The target was an MmcQ/YjbR family DNA-binding protein from Corynebacterium, possibly a single domain of it. Its site combined strand residues with neighboring loops, and the binder was a helical minibinder of 88 residues. Every structure and binding outcome described here was computed rather than measured.

Target sequence: MSDTAPVFSHARSAALELPGAELTHPFGPAWDVWKVRGKVFALLTEEAGKPMVIVKSEPLTGETLRAEFPLITPGYHMNKKHWITLVDGLPSNVIWELVTESYRLVIAQLPRHSRPIDPETFGRAKLREKTEE

Starting binder sequence: DKEALKEFKKLLKKVSKKGKANEKERSELLNLLFSLVKDETFFIEVLKELKKFSKNMRPQIEDFLELLDMMNDDLSEESKKIYKEVIQ

The predicted pose of the binder on its target:
């Protein structure tokens, strides 16, 4: 798998910033699988030399993204309503934002006590208060 | 594809005897899985096979079960019920 593809570099950089994110290879070396608390939020793989980053999205958001960005397609091998595929040619900020959003969606489904960080405030510049609850 | 299901069952049985699938075996299982889950009947058979060996290979089985959950599209209520029974 090519380590130099821009979409991979941006996705890895975004994932490395995410609390509790871990890189795993449950399906062998052809797939990088990023997990948080055992749940997948990003997959990196190649098909016929084409790098792909697969991330989770809200169904309506995913439809809007695919309409706006022709380079965003349904999730490679995944549920088409909940997963999207990112490829080279997309802006770096878009790749970064969508990896972060996938992470937020995944941790929101975890039990509240298992969440590494609050999905409602993470990745948003909300500095109203820090609670020690 | 009945041949892919037969290969999946054989490979899963083989790796279950060892207690762990190596890199090549995990890649082979993945490729067989991709070909099988396009058909709901085969999807159910894959779930049953994974359940059958889950005690011997629990961490690796959980990875494949999560992948199946990520891949499912418009499954029948019957299939969803069977899935829930398997993951318990």
């Amino acid at each position: 798998m090519s380590d130099t593809a821009p979409v991979f570099s941006h996705a890895r950089s975004a994932a490395l910033e995410l609390p509790g994110a871990e890189l795993t290879h449950p399906f062998g070396p052809a797939w990088d699988v990023w997990k948080v608390r055992g749940k997948v939020f990003a997959l990196l793989t190649e098909e016929a030399g084409k790098p792909m980053v697969i991330v989770k999205s809200e169904p309506l958001t995913g439809e809007t993204l695919r309409a706006e960005f022709p380079l965003i397609t349904p999730g490679y091998h995944m549920n088409k309503k909940h997963w999207i595929t990112l490829v080279d040619g997309l802006p770096s900020n878009v790749i970064w934002e969508l990896v972060t959003e996938s992470y937020r969606l995944v941790i929101a489904q975890l039990p509240r006590h298992s969440r590494p960080i609050d999905p409602e405030t993470f990745g948003r510049a909300k500095l109203r208060e820090k609670t020690e609850e | 594809d009945k041949e892919a299901l037969k290969e999946f069952k054989k490979l899963l049985k083989k790796v279950s005897k060892k207690g762990k699938a190596n890199e090549k075996e995990r890649s082979e299982l993945l490729n067989l899985l991709f070909s099988l889950v396009k058909d709901e009947t085969f999807f159910i058979e894959v779930l049953k096979e994974l359940k059958k060996f889950s005690k011997n290979m629990r961490p690796q089985i959980e990875d494949f079960l999560e992948l199946l959950d990520m891949m499912n599209d418009d499954l029948s209520e019957e299939s969803k019920k069977i899935y829930k029974e398997v993951i318990q």

In the starting model, binder helix 2 lay against the target loop from His25 to Trp31 and reached His77. Helix 4 met the target's Phe27, Lys35, Lys39 and a hydrophobic patch of Val40, Leu43, Met78 and Trp83, while the following binder loop touched target Asn79 and Lys81. Each mutant carried several binder swaps and was compared with the parent, the best design up to that point.

Due to F34Y, D63M and M70W, the predicted interaction was severely undermined. The mutant could not be placed reliably on the target. In the parent, Phe34 rested on target Trp31 and His77, Asp63 formed a salt bridge with target Lys35, and Met70 lay in the hydrophobic patch. Lost charge pairing or excess bulk may have been responsible, and the starting design remained the parent.

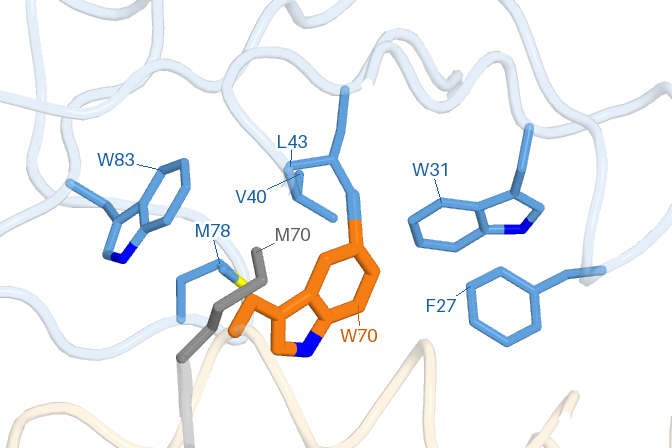
M70W near target Val40, Leu43, Met78 and Trp83, with the old side chain gray, the new one orange and target residues blue. Throughout, dashed lines are the polar contacts of just the one model drawn; a bond that most other predictions lack is treated as absent in the text.

L30T, E66Q and D69E on the binder raised predicted binding relative to the parent. Gln66 in helix 4 kept the hydrogen bond to the target's Val40 backbone and added one to Gly38, plausibly because an amide can donate hydrogen bonds where a carboxylate cannot. Glu69 only grazed target Asn79. In helix 2, Thr30 held target Phe27 but released Trp31, and nearby binder residues lost some loop contacts. All three swaps were carried forward.

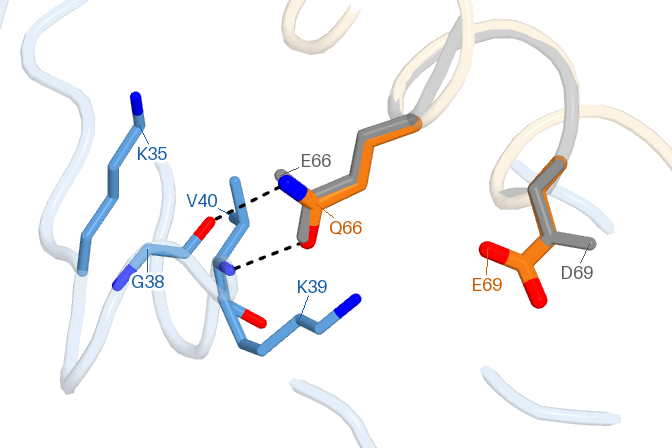
E66Q and D69E with target Lys35, Gly38, Lys39 and Val40.

With S27M, Q66Y and M70A, the modelled complex seemed far more loosely bound. Of the target patch that Met70 had covered, Ala70 reached only Trp83, and the backbone bonding to target Asn79 disappeared. Tyr66 lost the bond to target Gly38. New packing of Met27 against target Pro29 apparently did not compensate.

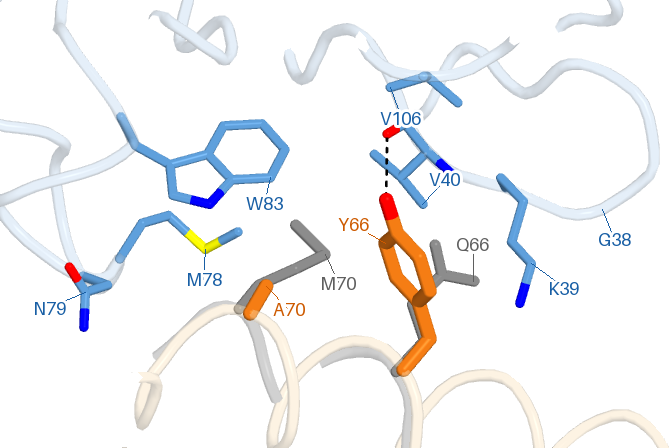
Q66Y and M70A with target Gly38, Val40, Met78, Asn79 and Trp83.

Introduced into the binder, F34S, Q66V and M70I gave a predicted affinity that was badly compromised. The binder shifted on the target. Ser34 made no lasting contact, and Val66 could not form side-chain hydrogen bonds. Branched Ile70 kept the target's Leu43 and Trp83 but exchanged Val40 and Met78 for Ile54 and Tyr76, suggesting that hydrophobicity alone did not reproduce methionine's fit.

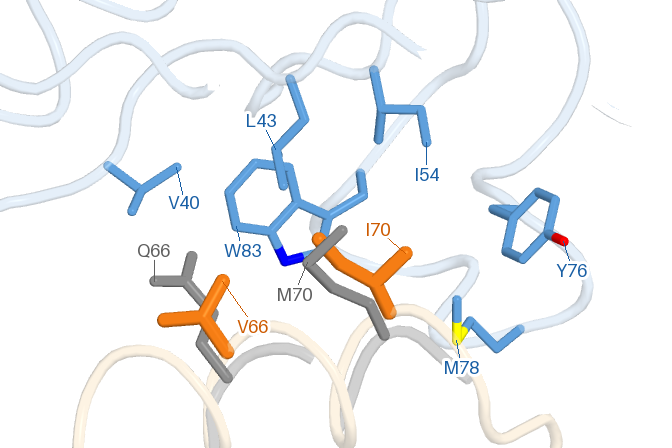
M70I and Q66V near target Val40, Leu43, Ile54, Tyr76, Met78 and Trp83, with the old binder laid onto the new pose.

E23H, R26Y and E69I rendered the binder much less sticky toward the target in the prediction. Arg26 in helix 2 had hydrogen-bonded to the target's His25 backbone and rested against Pro26 and Phe27, whereas Tyr26 merely skimmed that loop. His23 settled on target Pro29 and Ile69 stayed peripheral, so weaker loop contact at position 26 was a plausible cause.

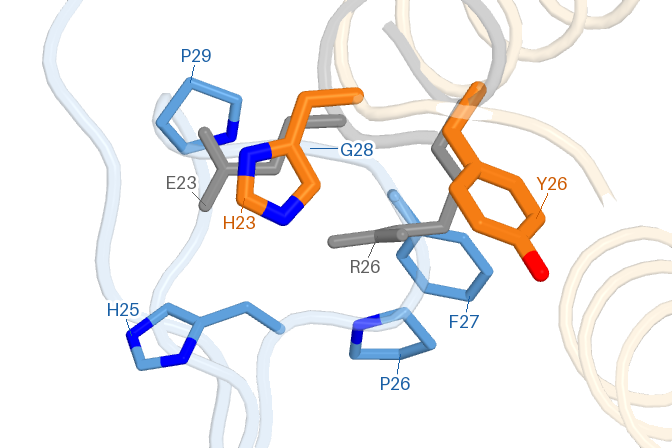
R26Y and E23H beside the target loop from His25 to Pro29.

Due to E23I, R26I and D73E, the computed interaction was weakened. Ile26, shorter than arginine and uncharged, retained only target Phe27. Ile23 contacted target Pro29, and Glu73, in the loop after helix 4, lay against target Asn79 as aspartate had. Contacts gained elsewhere did not offset the decline.

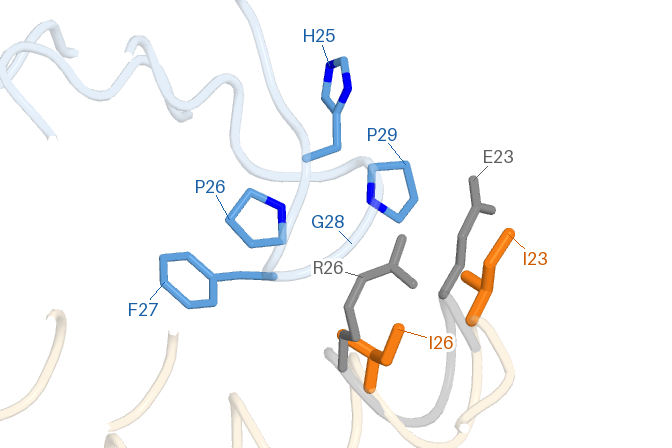
R26I and E23I beside target His25, Pro26, Phe27, Gly28 and Pro29.

R26N, F64W and D73L on the binder lowered predicted binding. Asn26 still met target Pro26 and Phe27 but no longer bonded to His25. Trp64 in helix 4 and Leu73 kept their respective target partners, Phe27 and Asn79, so the larger ring and the added hydrophobicity brought no evident benefit.

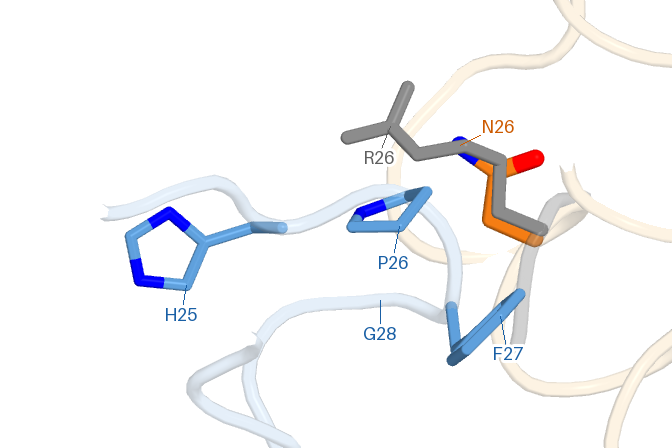
R26N with target His25, Pro26, Phe27 and Gly28.

With P59G, M71A and N72S, the modelled complex seemed more tightly bound. Position 59 in helix 4 stayed clear of the target, while positions 71 and 72 only brushed it before and after. Elsewhere, binder Phe34 gained target Met78, and binder Asp73 gained a hydrogen bond to the target's Lys80 backbone. Smaller side chains may have let these neighbors settle, although no swap was tested alone. This mutant became the parent.

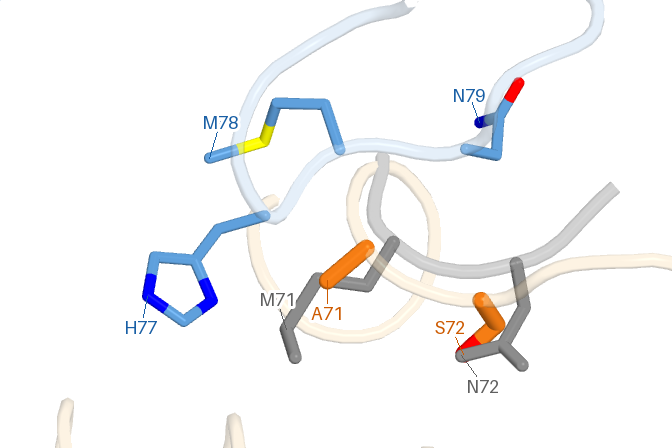
M71A and N72S near target His77, Met78 and Asn79.

Introduced into the binder, K20E, R26K and E40D gave a predicted affinity that was essentially conserved. Binder positions 20 and 40 lay off the interface. Lys26 contacted target Phe27 and Gly28 without bonding to His25, which suggested that a long, positively charged side chain mattered more than that bond. The parent was retained.

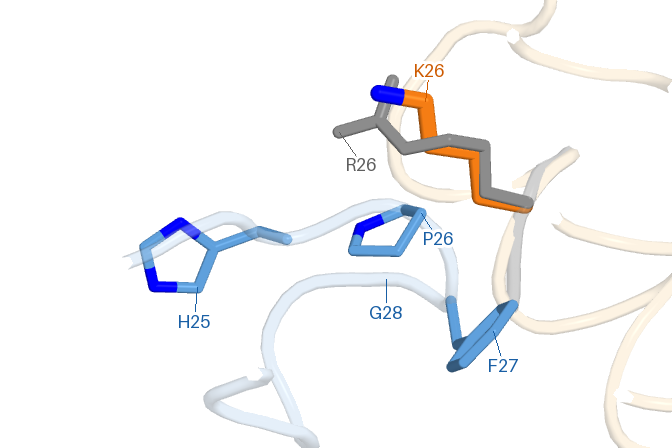
R26K beside the target loop from His25 to Gly28.

E7R, E23D and R26K left the binder about as sticky toward the target as the parent in the prediction. Arg7 in helix 1 made no stable contact, and Asp23 preserved the packing against target Pro29 that Glu23 had regained in this parent. Lys26 again met target Phe27 and Gly28. These conservative interface swaps appeared tolerated but were not carried forward.

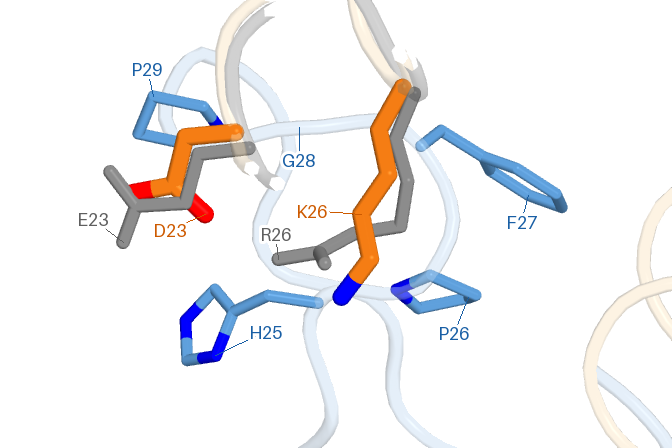
R26K and E23D with target His25, Pro26, Phe27, Gly28 and Pro29.

Due to D63Y, A71S and D73Q, the predicted interaction was undermined. Tyr63 spread across the target's Pro26, Phe27, Lys35 and Val40, but replaced the Lys35 salt bridge with a hydrogen bond, and binder Gln66 lost its packing on target Val40. Gln73 bonded to the target backbone at Met78 instead of Lys80, while Ser71 remained marginal. Broader contact may have been a poor exchange for charge pairing.

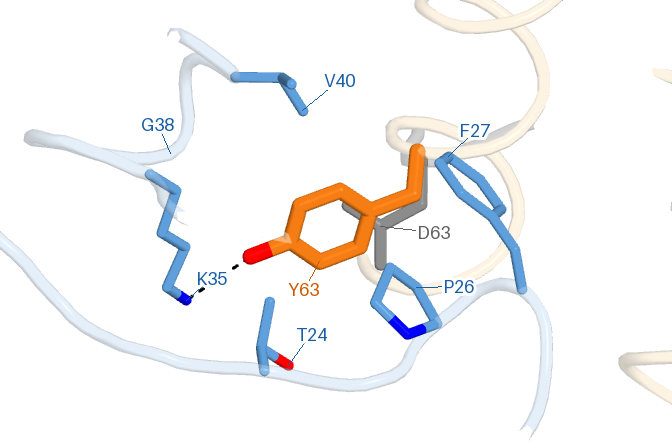
D63Y among target Pro26, Phe27, Lys35 and Val40.

R26L, F34V and D63Y on the binder sharply reduced predicted binding. No dependable arrangement of the complex emerged. Together, the swaps removed the charged side chain at the target's His25 loop, the ring against its Trp31, His77 and Met78, and the acid paired with its Lys35. Their separate effects could not be resolved.

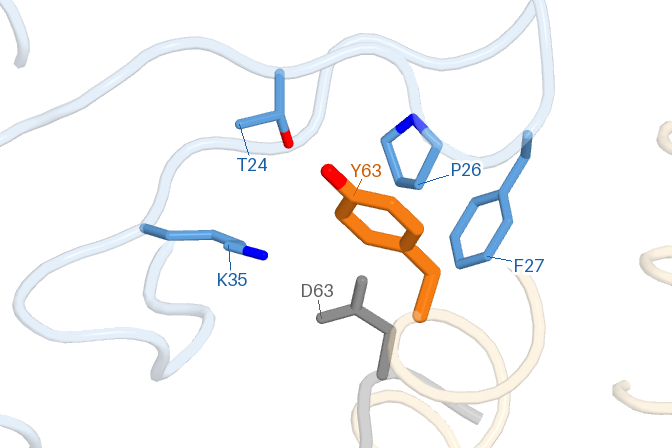
D63Y near target Thr24, Pro26, Phe27 and Lys35.

With R26S, F64D and Q66A, the computed complex seemed much more loosely bound. The binder's position became uncertain. Asp64 put a charge where a ring had packed against target Phe27, which was probably unfavorable. Ser26 and Ala66 also lacked the reach of the side chains that had bonded to the target backbone.

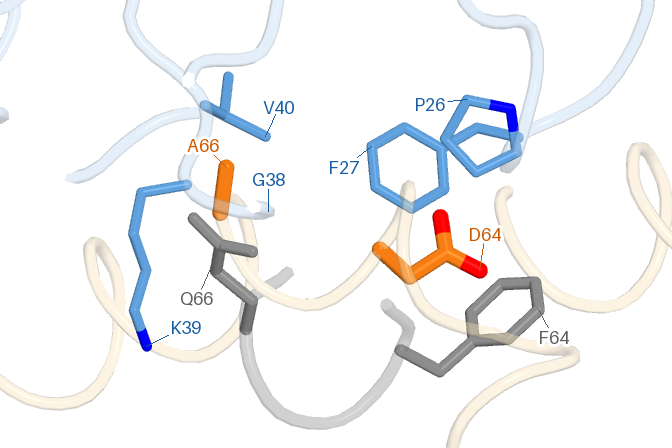
Q66A and F64D laid onto the parent's pose, with target Phe27, Gly38, Lys39 and Val40.

Introduced into the binder, E23S, R26Q and T30I gave a predicted affinity that was compromised. Ser23 largely withdrew from target Pro29, and neutral Gln26 bonded to the target backbone at Pro26 and Gly28 instead of His25. Ile30 reached target Trp31 but lacked the hydroxyl of Thr30, which in this parent bonded to the target's Phe27 backbone. The lost charge or hydroxyl may have outweighed the new contacts.

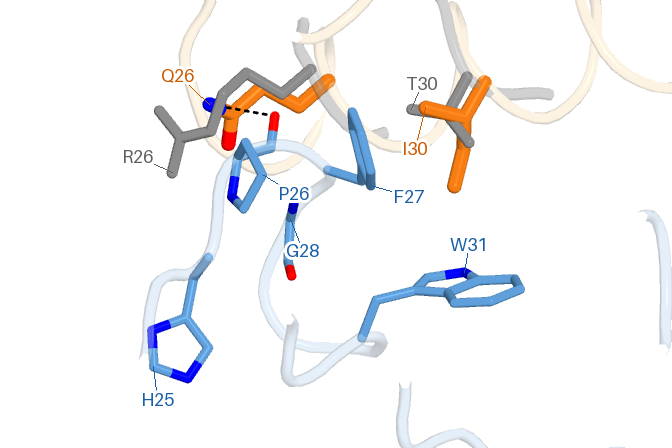
R26Q and T30I with target His25, Pro26, Phe27, Gly28 and Trp31.

E69P, M70R and D73Q made the modelled binder far less sticky toward the target. Arg70 left the hydrophobic patch and touched only target Asn79, consistent with the cost of burying a charge. Gln73 lost steady contact, and Pro69 may have distorted the end of helix 4. Binder Thr30, Phe34 and Gln66 also lost contacts.

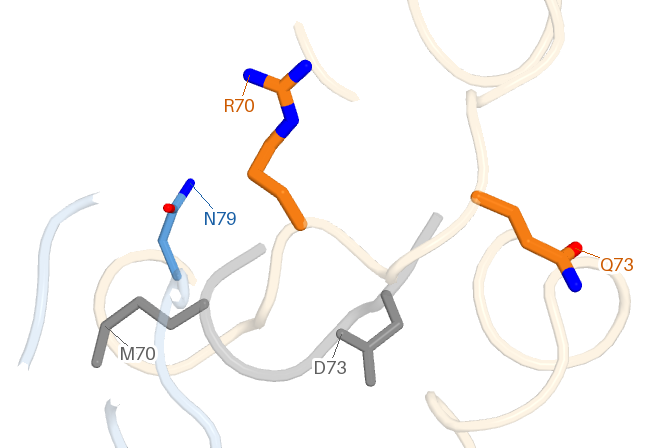
M70R and D73Q near target Asn79, with the old binder laid onto the new pose.

Due to F34W, M70K and D73S, the predicted interaction was greatly weakened. The model gave no trustworthy placement. Lys70 introduced a charge at the position facing the hydrophobic patch, Trp34 enlarged a ring that may already have fitted closely, and Ser73 replaced the residue bonded to target Lys80.

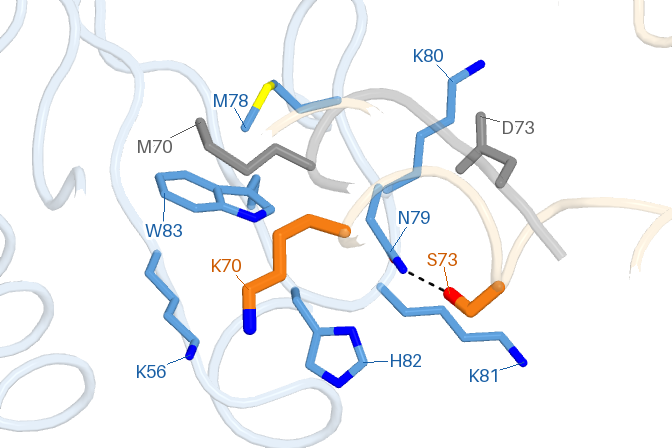
M70K and D73S with the target stretch from Met78 to Trp83.

E23Y, F34L and L67E on the binder brought predicted binding far below the parent's. The binding geometry was unresolved. Leu67 in helix 4 had packed against target Phe27 and Met78, a nonpolar setting probably ill suited to glutamate. Leu34 also gave up the aromatic ring, and Tyr23 added bulk at the position facing target Pro29.

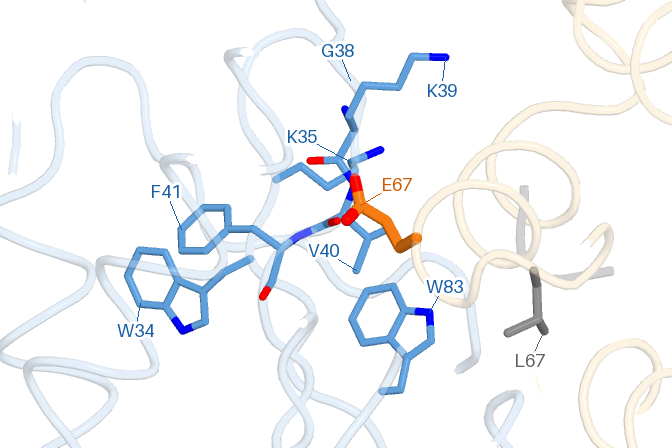
L67E laid onto the parent's pose, with target Lys35, Val40, Phe41 and Trp83.

With R26K, F53Y and S54V, the modelled complex seemed about as tightly bound as before. Positions 53 and 54 in helix 3 stayed off the interface, and Lys26 kept only target Phe27. Binder Asp73 lost its bond to target Lys80, while binder Gln60 and Asp63 gained contacts with the target's Pro26 and Phe27, respectively. The parent was unchanged.

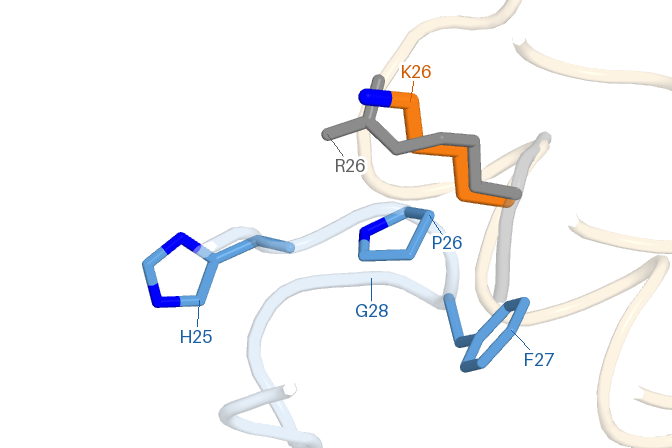
R26K near target His25, Pro26, Phe27 and Gly28.

The best design overall carried L30T, P59G, E66Q, D69E, M71A and N72S. It was predicted to bind far better than the starting design, with a confidently modelled interface.

Final binder sequence: DKEALKEFKKLLKKVSKKGKANEKERSELTNLLFSLVKDETFFIEVLKELKKFSKNMRGQIEDFLQLLEMASDDLSEESKKIYKEVIQ

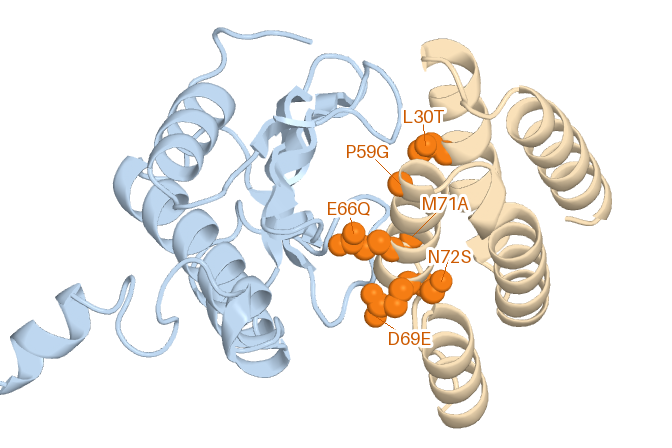
The final complex, with the target pale blue, the binder pale orange and side chains that differ from the start as orange spheres.

Although the swaps were never isolated, the predictions favored a hydrophobic center made of binder Met70 on the target's Val40, Leu43, Met78 and Trp83, binder Phe34 on its Trp31, His77 and Met78, and binder Phe64 and Leu67 on its Phe27. Every mutant that replaced Met70 or Phe34 fared far worse. Around this center, they favored a long positive side chain, arginine or lysine, at binder position 26 and an acid at 63 facing target Lys35. Threonine at 30, glutamine at 66 and aspartate at 73 supplied hydrogen bonds to the target backbone, and small residues at 71 and 72 accompanied a predicted gain. The predictions argued against charges at 64, 67 or 70, changes of size or shape at 34 and 70, and trading the charge at 26 or 63 for extra packing.